The target is a bacterial H-type lectin domain protein. The site considered here is a stretch of β-strands and neighbouring loops, where small polar side chains lie beside a few hydrophobic ones.

Target sequence: MQYVTPFTSAARTTTGNSGDLSNKQHRGLHLVIDATAATSTPSVVFTIQGKDPVSGQYYTILASAAITGVSTTVLRVYPALTAAANATANDVLPQTWRVLATHGNANSLTYSVSACLIN

The binder is a nanobody of 119 residues, with this starting sequence: EVQLVESGGGVVQPGGSLRLSCAASGSTYGILIMYWYRQAAGIERELIATILNGEPLAYVDSVKGRFTISRDNSENTMYLQMNSLRAEDTGLYYCAALDTGKGSDPDYWGQGTLVTVSS

Backbone model:
Amino acid sequence: MQYVTPFTSAARTTTGNSGDLSNKQHRGLHLVIDATAATSTPSVVFTIQGKDPVSGQYYTILASAAITGVSTTVLRVYPALTAAANATANDVLPQTWRVLATHGNANSLTYSVSACLIN
Amino acid sequence: EVQLVESGGGVVQPGGSLRLSCAASGSTYGILIMYWYRQAAGIERELIATILNGEPLAYVDSVKGRFTISRDNSENTMYLQMNSLRAEDTGLYYCAALDTGKGSDPDYWGQGTLVTVSS
Repeated sequence: MQYVTPFTSAARTTTGNSGDLSNKQHRGLHLVIDATAATSTPSVVFTIQGKDPVSGQYYTILASAAITGVSTTVLRVYPALTAAANATANDVLPQTWRVLATHGNANSLTYSVSACLIN
Repeated sequence: EVQLVESGGGVVQPGGSLRLSCAASGSTYGILIMYWYRQAAGIERELIATILNGEPLAYVDSVKGRFTISRDNSENTMYLQMNSLRAEDTGLYYCAALDTGKGSDPDYWGQGTLVTVSS
């Protein structure tokens, strides 16, 4: 079991990403998005992406619903899960992956994203 | 590469409507985050609407309830339906796209289409 922190807790107003993260030995991912403060009404979607090693292109594995305030959201990627939009993906976690935080406006959301890689 | 071409701008009376289109061509692989910006003379470009994966994500407060961002099922054309237009909506309207993972500023921009709201 490997623990990583794609985003440490901070107030943010713009789209960003975690940078590329390695998965060498695990099938899946248990990801927690902890939003602890908001100014006005932000709208932020968190997307777990894989990276094609040949083309360098990122592709979507699972995206959250828009997060608009204080909340805790869990995303799960693992083989044989029943897929559900914004919650679970029946998929493997690829060797190179990342988290993209897409901000739909400039309103601030304070959040951290933590993840456990699951065998 | 992605190329974006706007169309649909023109002159309308206050209270009128316009529908802007943004045709995307080239490699649209993966999630494509798309935006509408506008720029009035002497003012910095303003983000007015964001769409992710075909779902509207957010609008700037000044256009909520009047403008609707949408994207067709093919994901090659984005639209902005502008209703109840006001003089302050006059400006050059740009579509833009972010290649996922490249930071906060859009990677691709259209040339802009002019909207003039005059009595």

Numbering runs sequentially along each chain and follows no antibody scheme. On the target, the strands contribute Ser43, Val45, Thr47, Gln49, Tyr58, Arg98, Leu100 and Thr102, among others, while the loops supply Thr15 to Asn17, Ser40, Gly104 and Asn105. All structures described here, and all gains and losses, are computational estimates rather than measurements.

The starting nanobody serves as the current lead until a design improves on it. Its placement on the target is uncertain, so no contacts can be assigned to it.

The first design, Lys102→Arg in the binder's CDR3, is predicted to be damaging. The positive charge stays, but a broad, flat guanidinium group replaces the compact amine. Neither version has a reliable binding geometry, so contacts cannot explain the loss.

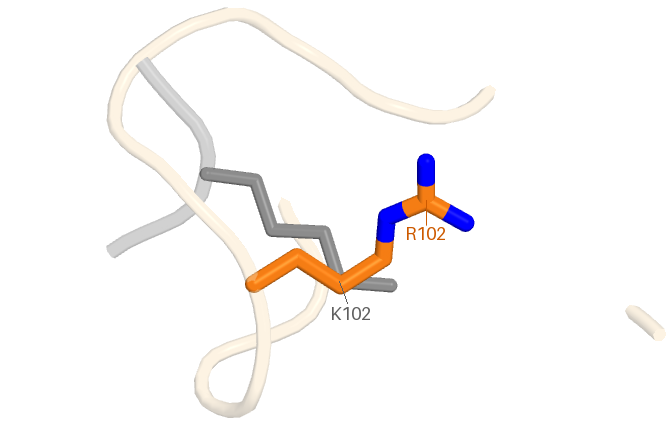
Lys102→Arg, with the old side chain in gray and the new in orange; target residues, blue in these close-ups, are too distant to be drawn here. Only one of the repeated predictions is pictured each time, with dashes for its possible hydrogen bonds; a bond that most other predictions lack is treated as absent in the text.

Ser104→Asp, also in CDR3, is expected to be damaging. A small neutral hydroxyl gives way to a carboxylate, which is costlier to remove from water. Whether that matters here is unknown, since the binder's position remains unsettled. The serine stays.

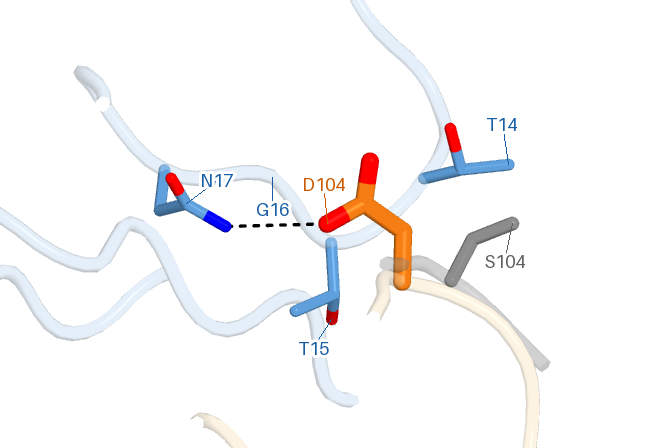
Ser104→Asp with target residues Thr14, Thr15, Gly16 and Asn17.

In CDR1, Ile33→His is predicted to be damaging. It exchanges a branched hydrocarbon for a polar aromatic ring, and with neither residue does the nanobody dock convincingly. The mutation is dropped.

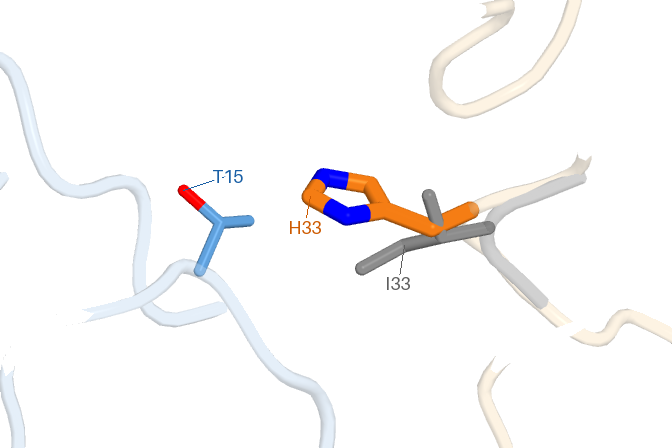
Ile33→His near target Thr15, with the earlier binder overlaid on the new pose.

A damaging effect is computed for Thr100→Tyr in CDR3. Tyrosine retains a hydroxyl but carries it on a much larger side chain. There are no trustworthy contacts to show whether bulk is the problem, and the current lead is unchanged.

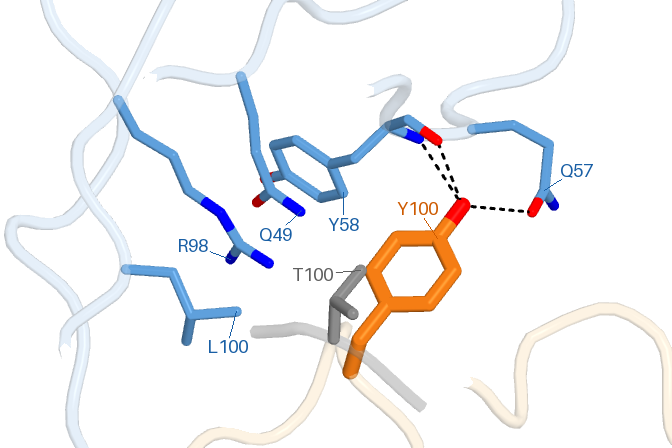
Thr100→Tyr with target residues Gln49, Gln57, Tyr58, Arg98 and Leu100.

Leu52→Asp, in CDR2, is predicted to be damaging. The two side chains branch similarly, so the main change is from hydrophobic to negatively charged. The binding orientation is undefined for both, and leucine is retained.

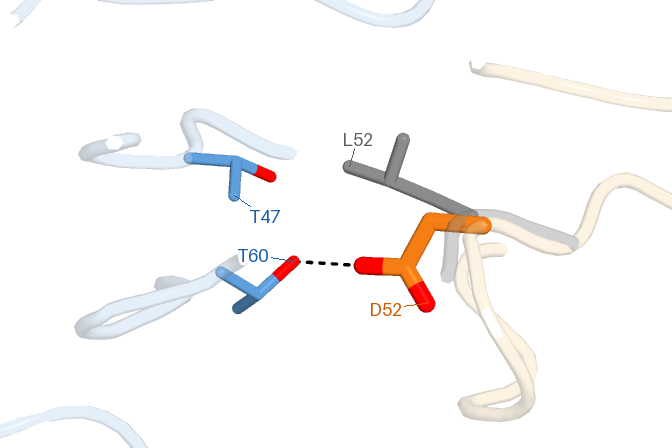
Leu52→Asp beside target Thr47 and Thr60, with the earlier binder overlaid on the new pose.

Back in CDR3, the prediction for Lys102→Tyr is damaging. This removes the charge and adds an aromatic ring, still without a dependable placement. Lysine thus fares better than both a charged and a neutral replacement, which suggests that charge alone does not account for the preference.

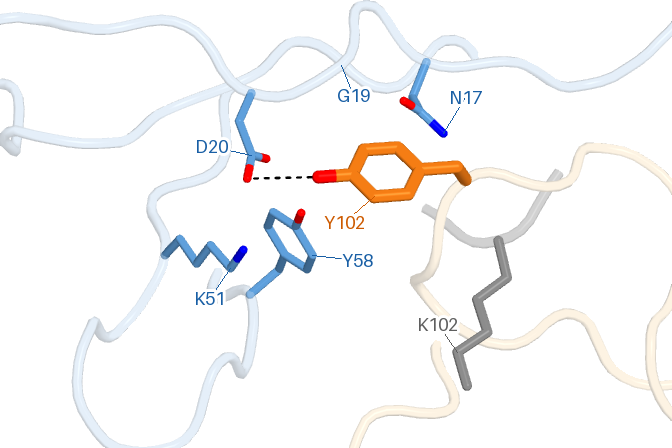
Lys102→Tyr with target residues Asn17, Gly19, Asp20, Lys51 and Tyr58.

Ala58→Ser in CDR2 is modelled as damaging. It adds only a hydroxyl, making a small side chain more polar. With the interface unresolved before and after, the cause stays open, and alanine is kept.

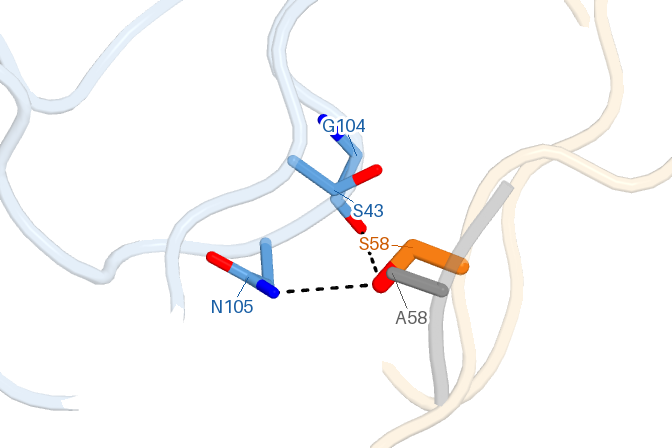
Ala58→Ser with target residues Ser43, Gly104 and Asn105.

At the neighbouring binder position, Leu57→Gln is predicted to be damaging. A flexible polar amide replaces a hydrophobic branch, and again the complex is too uncertain to interpret. The starting sequence remains the current lead.

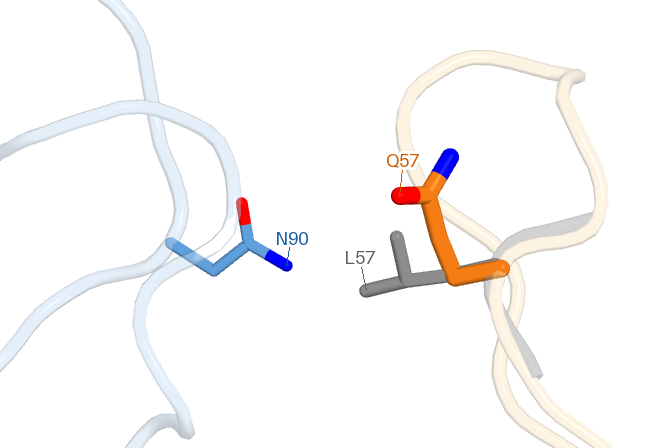
Leu57→Gln near target Asn90, with the earlier binder overlaid on the new pose.

Ile33→Val in CDR1 is predicted to be advantageous. Where the isoleucine version had no clear placement, the nanobody now adopts a defined one, with its Val33 resting against target Thr102. Valine keeps the β-branched, hydrophobic character of isoleucine but is one carbon smaller. A plausible reading is that space over this strand is tight, and the shorter side chain lets the surfaces meet. This design becomes the current lead.

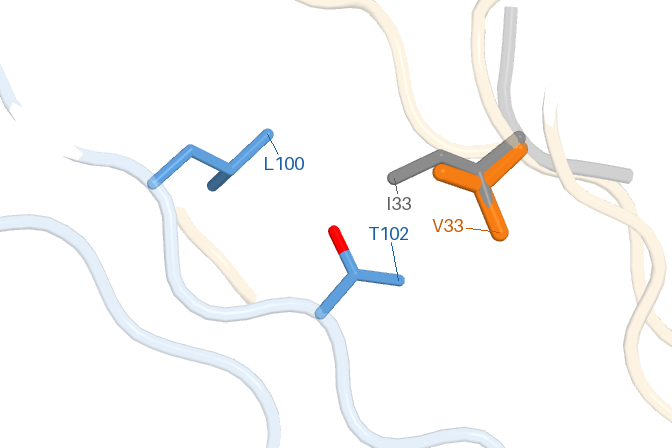
Ile33→Val with target residues Leu100 and Thr102.

On that background, Leu52→Tyr in CDR2 is computed to be advantageous. The leucine lies against target Val45 and Thr102. Tyrosine preserves that packing and adds a hydrogen bond to target Thr47. A ring tipped with a hydroxyl seems well suited to a surface that mixes methyl and hydroxyl groups. Aspartate, tried on the starting sequence, offers little nonpolar surface, which may be why polarity alone did not help. Tyr52 joins Val33 in the current lead.

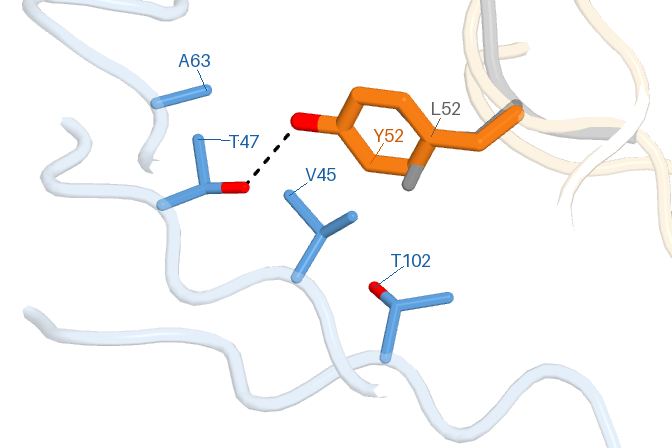
Leu52→Tyr with target residues Val45, Thr47, Ala63 and Thr102.

Leu32→Phe in CDR1 is predicted to be strongly damaging. The leucine grazes target Gln49, Thr60 and Leu100, whereas phenylalanine keeps only a faint contact with Thr60. Its rigid ring may fit poorly where the smaller aliphatic side chain sits, although such light contacts hardly explain so large a loss. Leucine stays.

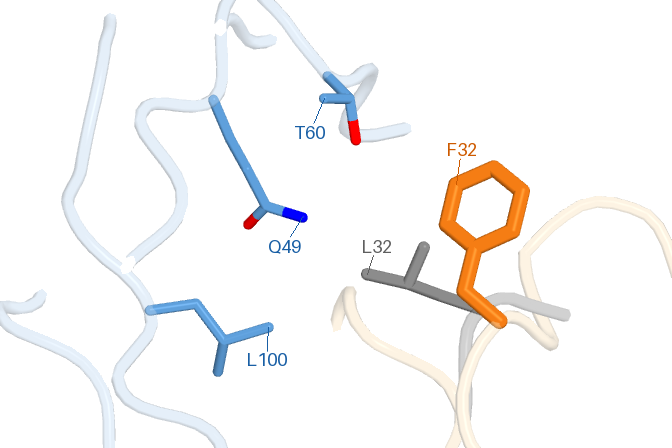
Leu32→Phe with target residues Gln49, Thr60 and Leu100.

For Leu98→Ile in CDR3, the expected effect is damaging. A glancing contact with target Leu100 is exchanged for an equally light one with target Thr15. The two residues are isomers, so shape is the likely cause: isoleucine branches closer to the backbone and may sit differently at the base of the loop. The mutation is not carried forward.

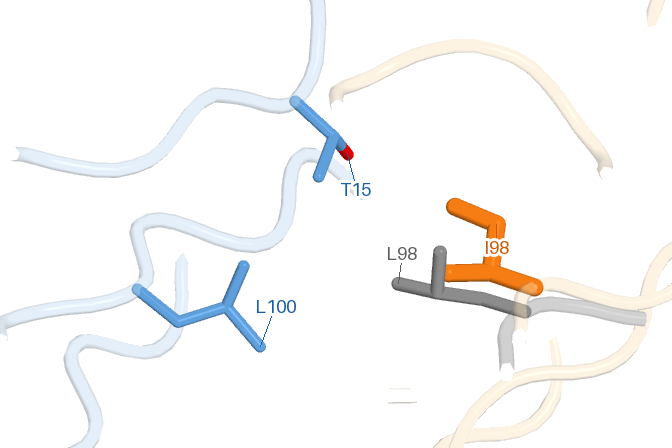
Leu98→Ile with target residues Thr15 and Leu100.

Tyr35→Asp, at the end of CDR1, is predicted to be severely damaging. The tyrosine only brushes target Thr15, yet with aspartate the nanobody loses its defined placement. That contact seems too slight to be the whole reason. The ring may support the binder's own loops, or a charge may be unwelcome so near the interface. The current lead keeps its tyrosine.

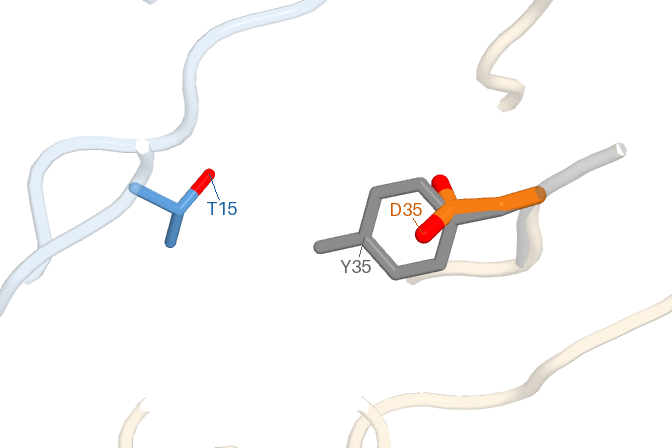
Tyr35→Asp near target Thr15, with the variant overlaid on the earlier design's pose.

In the same loop, Val33→Ser is modelled as highly damaging. Valine packs against target Thr102, while the serine design has no reliable docking geometry. Smaller is therefore not always better. Taken with isoleucine and histidine, the result suggests that this position needs a compact side chain with enough nonpolar surface to fill the space. Val33 is retained.

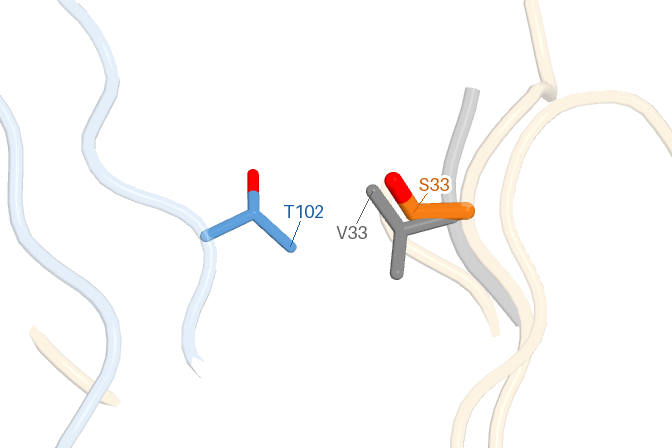
Val33→Ser beside target Thr102, with the variant overlaid on the earlier design's pose.

A strongly damaging effect is predicted for Tyr59→Arg in CDR2. The tyrosine uses its backbone to hydrogen-bond with target Asn105, and after the mutation the binding orientation becomes uncertain. Arginine has the same backbone atoms, so the effect is probably indirect: the aromatic side chain may help hold this segment in position. The design is set aside.

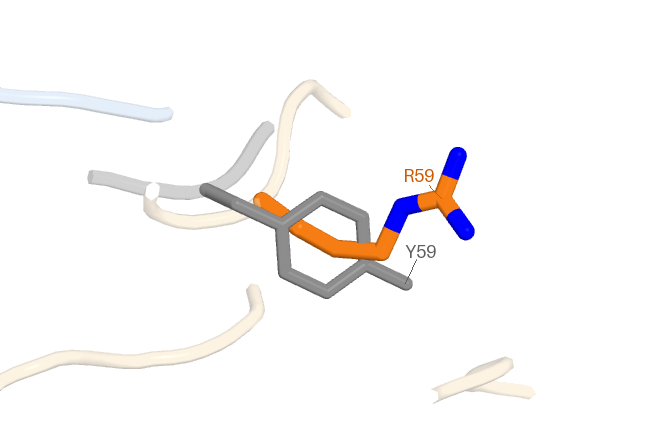
Tyr59→Arg, with no target residue near enough to be drawn.

Gly30→Asn in CDR1 is predicted to be advantageous. Glycine has no persistent contact with the target, and asparagine only just reaches target Gln57. The larger changes appear in CDR3. Binder Thr100 gains a hydrogen bond from its backbone to target Gln49 and packs against target Leu100, while binder Gly101 forms a backbone-to-backbone hydrogen bond with target Tyr58. Replacing a flexible glycine may steady CDR1 and help the adjacent CDR3 settle onto the strands. Asn30 is carried forward.

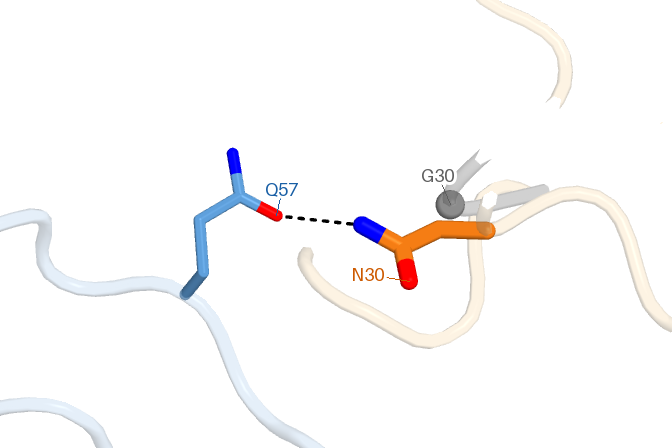
Gly30→Asn with target residue Gln57.

The best design overall combines Gly30→Asn, Ile33→Val and Leu52→Tyr. It is predicted to be far better than the starting nanobody, and its interface is modelled with confidence.

Final sequence: EVQLVESGGGVVQPGGSLRLSCAASGSTYNILVMYWYRQAAGIERELIATIYNGEPLAYVDSVKGRFTISRDNSENTMYLQMNSLRAEDTGLYYCAALDTGKGSDPDYWGQGTLVTVSS

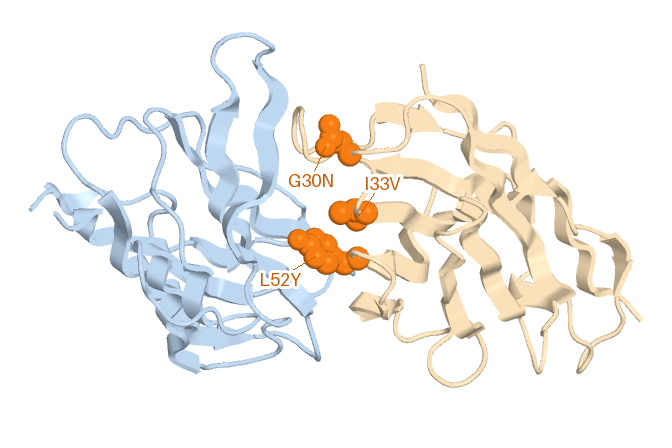
The final complex, with the target in pale blue, the binder in pale orange and the side chains that differ from the start as orange spheres.

Against this target, the predictions favor a binder that fits closely over the strand surface around target Val45, Thr47 and Thr102. Among the residues tried, binder position 33 does best with the small, hydrophobic valine. Position 52 does best with tyrosine, which both packs and hydrogen-bonds. At position 30, asparagine is preferred to glycine, apparently through its influence on CDR3.

On one side of this centre, binder Thr50, Leu57, Ala58 and framework Leu47 cover the target loop at Gly104 and Asn105, with Leu57 also lying on target Ser43 and Val45. The backbones of binder Leu57 and Tyr59 hydrogen-bond to target Ser43 and Asn105 respectively, and framework Asp61 bonds to target Ser40. Nonpolar side chains are favored at binder positions 57 and 58.

On the other side, binder Thr100, Gly101 and Lys102 present their backbone to target Gln49, Tyr58 and Arg98. Binder Ser104 nestles against target Thr15 and Gly16 and hydrogen-bonds to Asn17. The predictions favor keeping these CDR3 residues, though the alternatives at positions 100, 102 and 104, like those at 57 and 58, were tried only while the binder's placement was uncertain.

The changes to avoid in the binder, by these predictions, are new charges at positions 35, 52, 59 and 104, polar residues at 33, and aromatic bulk at 32, 100 and 102. Binder Leu32, Tyr35, Tyr59 and Leu98 are best preserved: even a residue that meets the target lightly, or only through its backbone, can be costly to replace.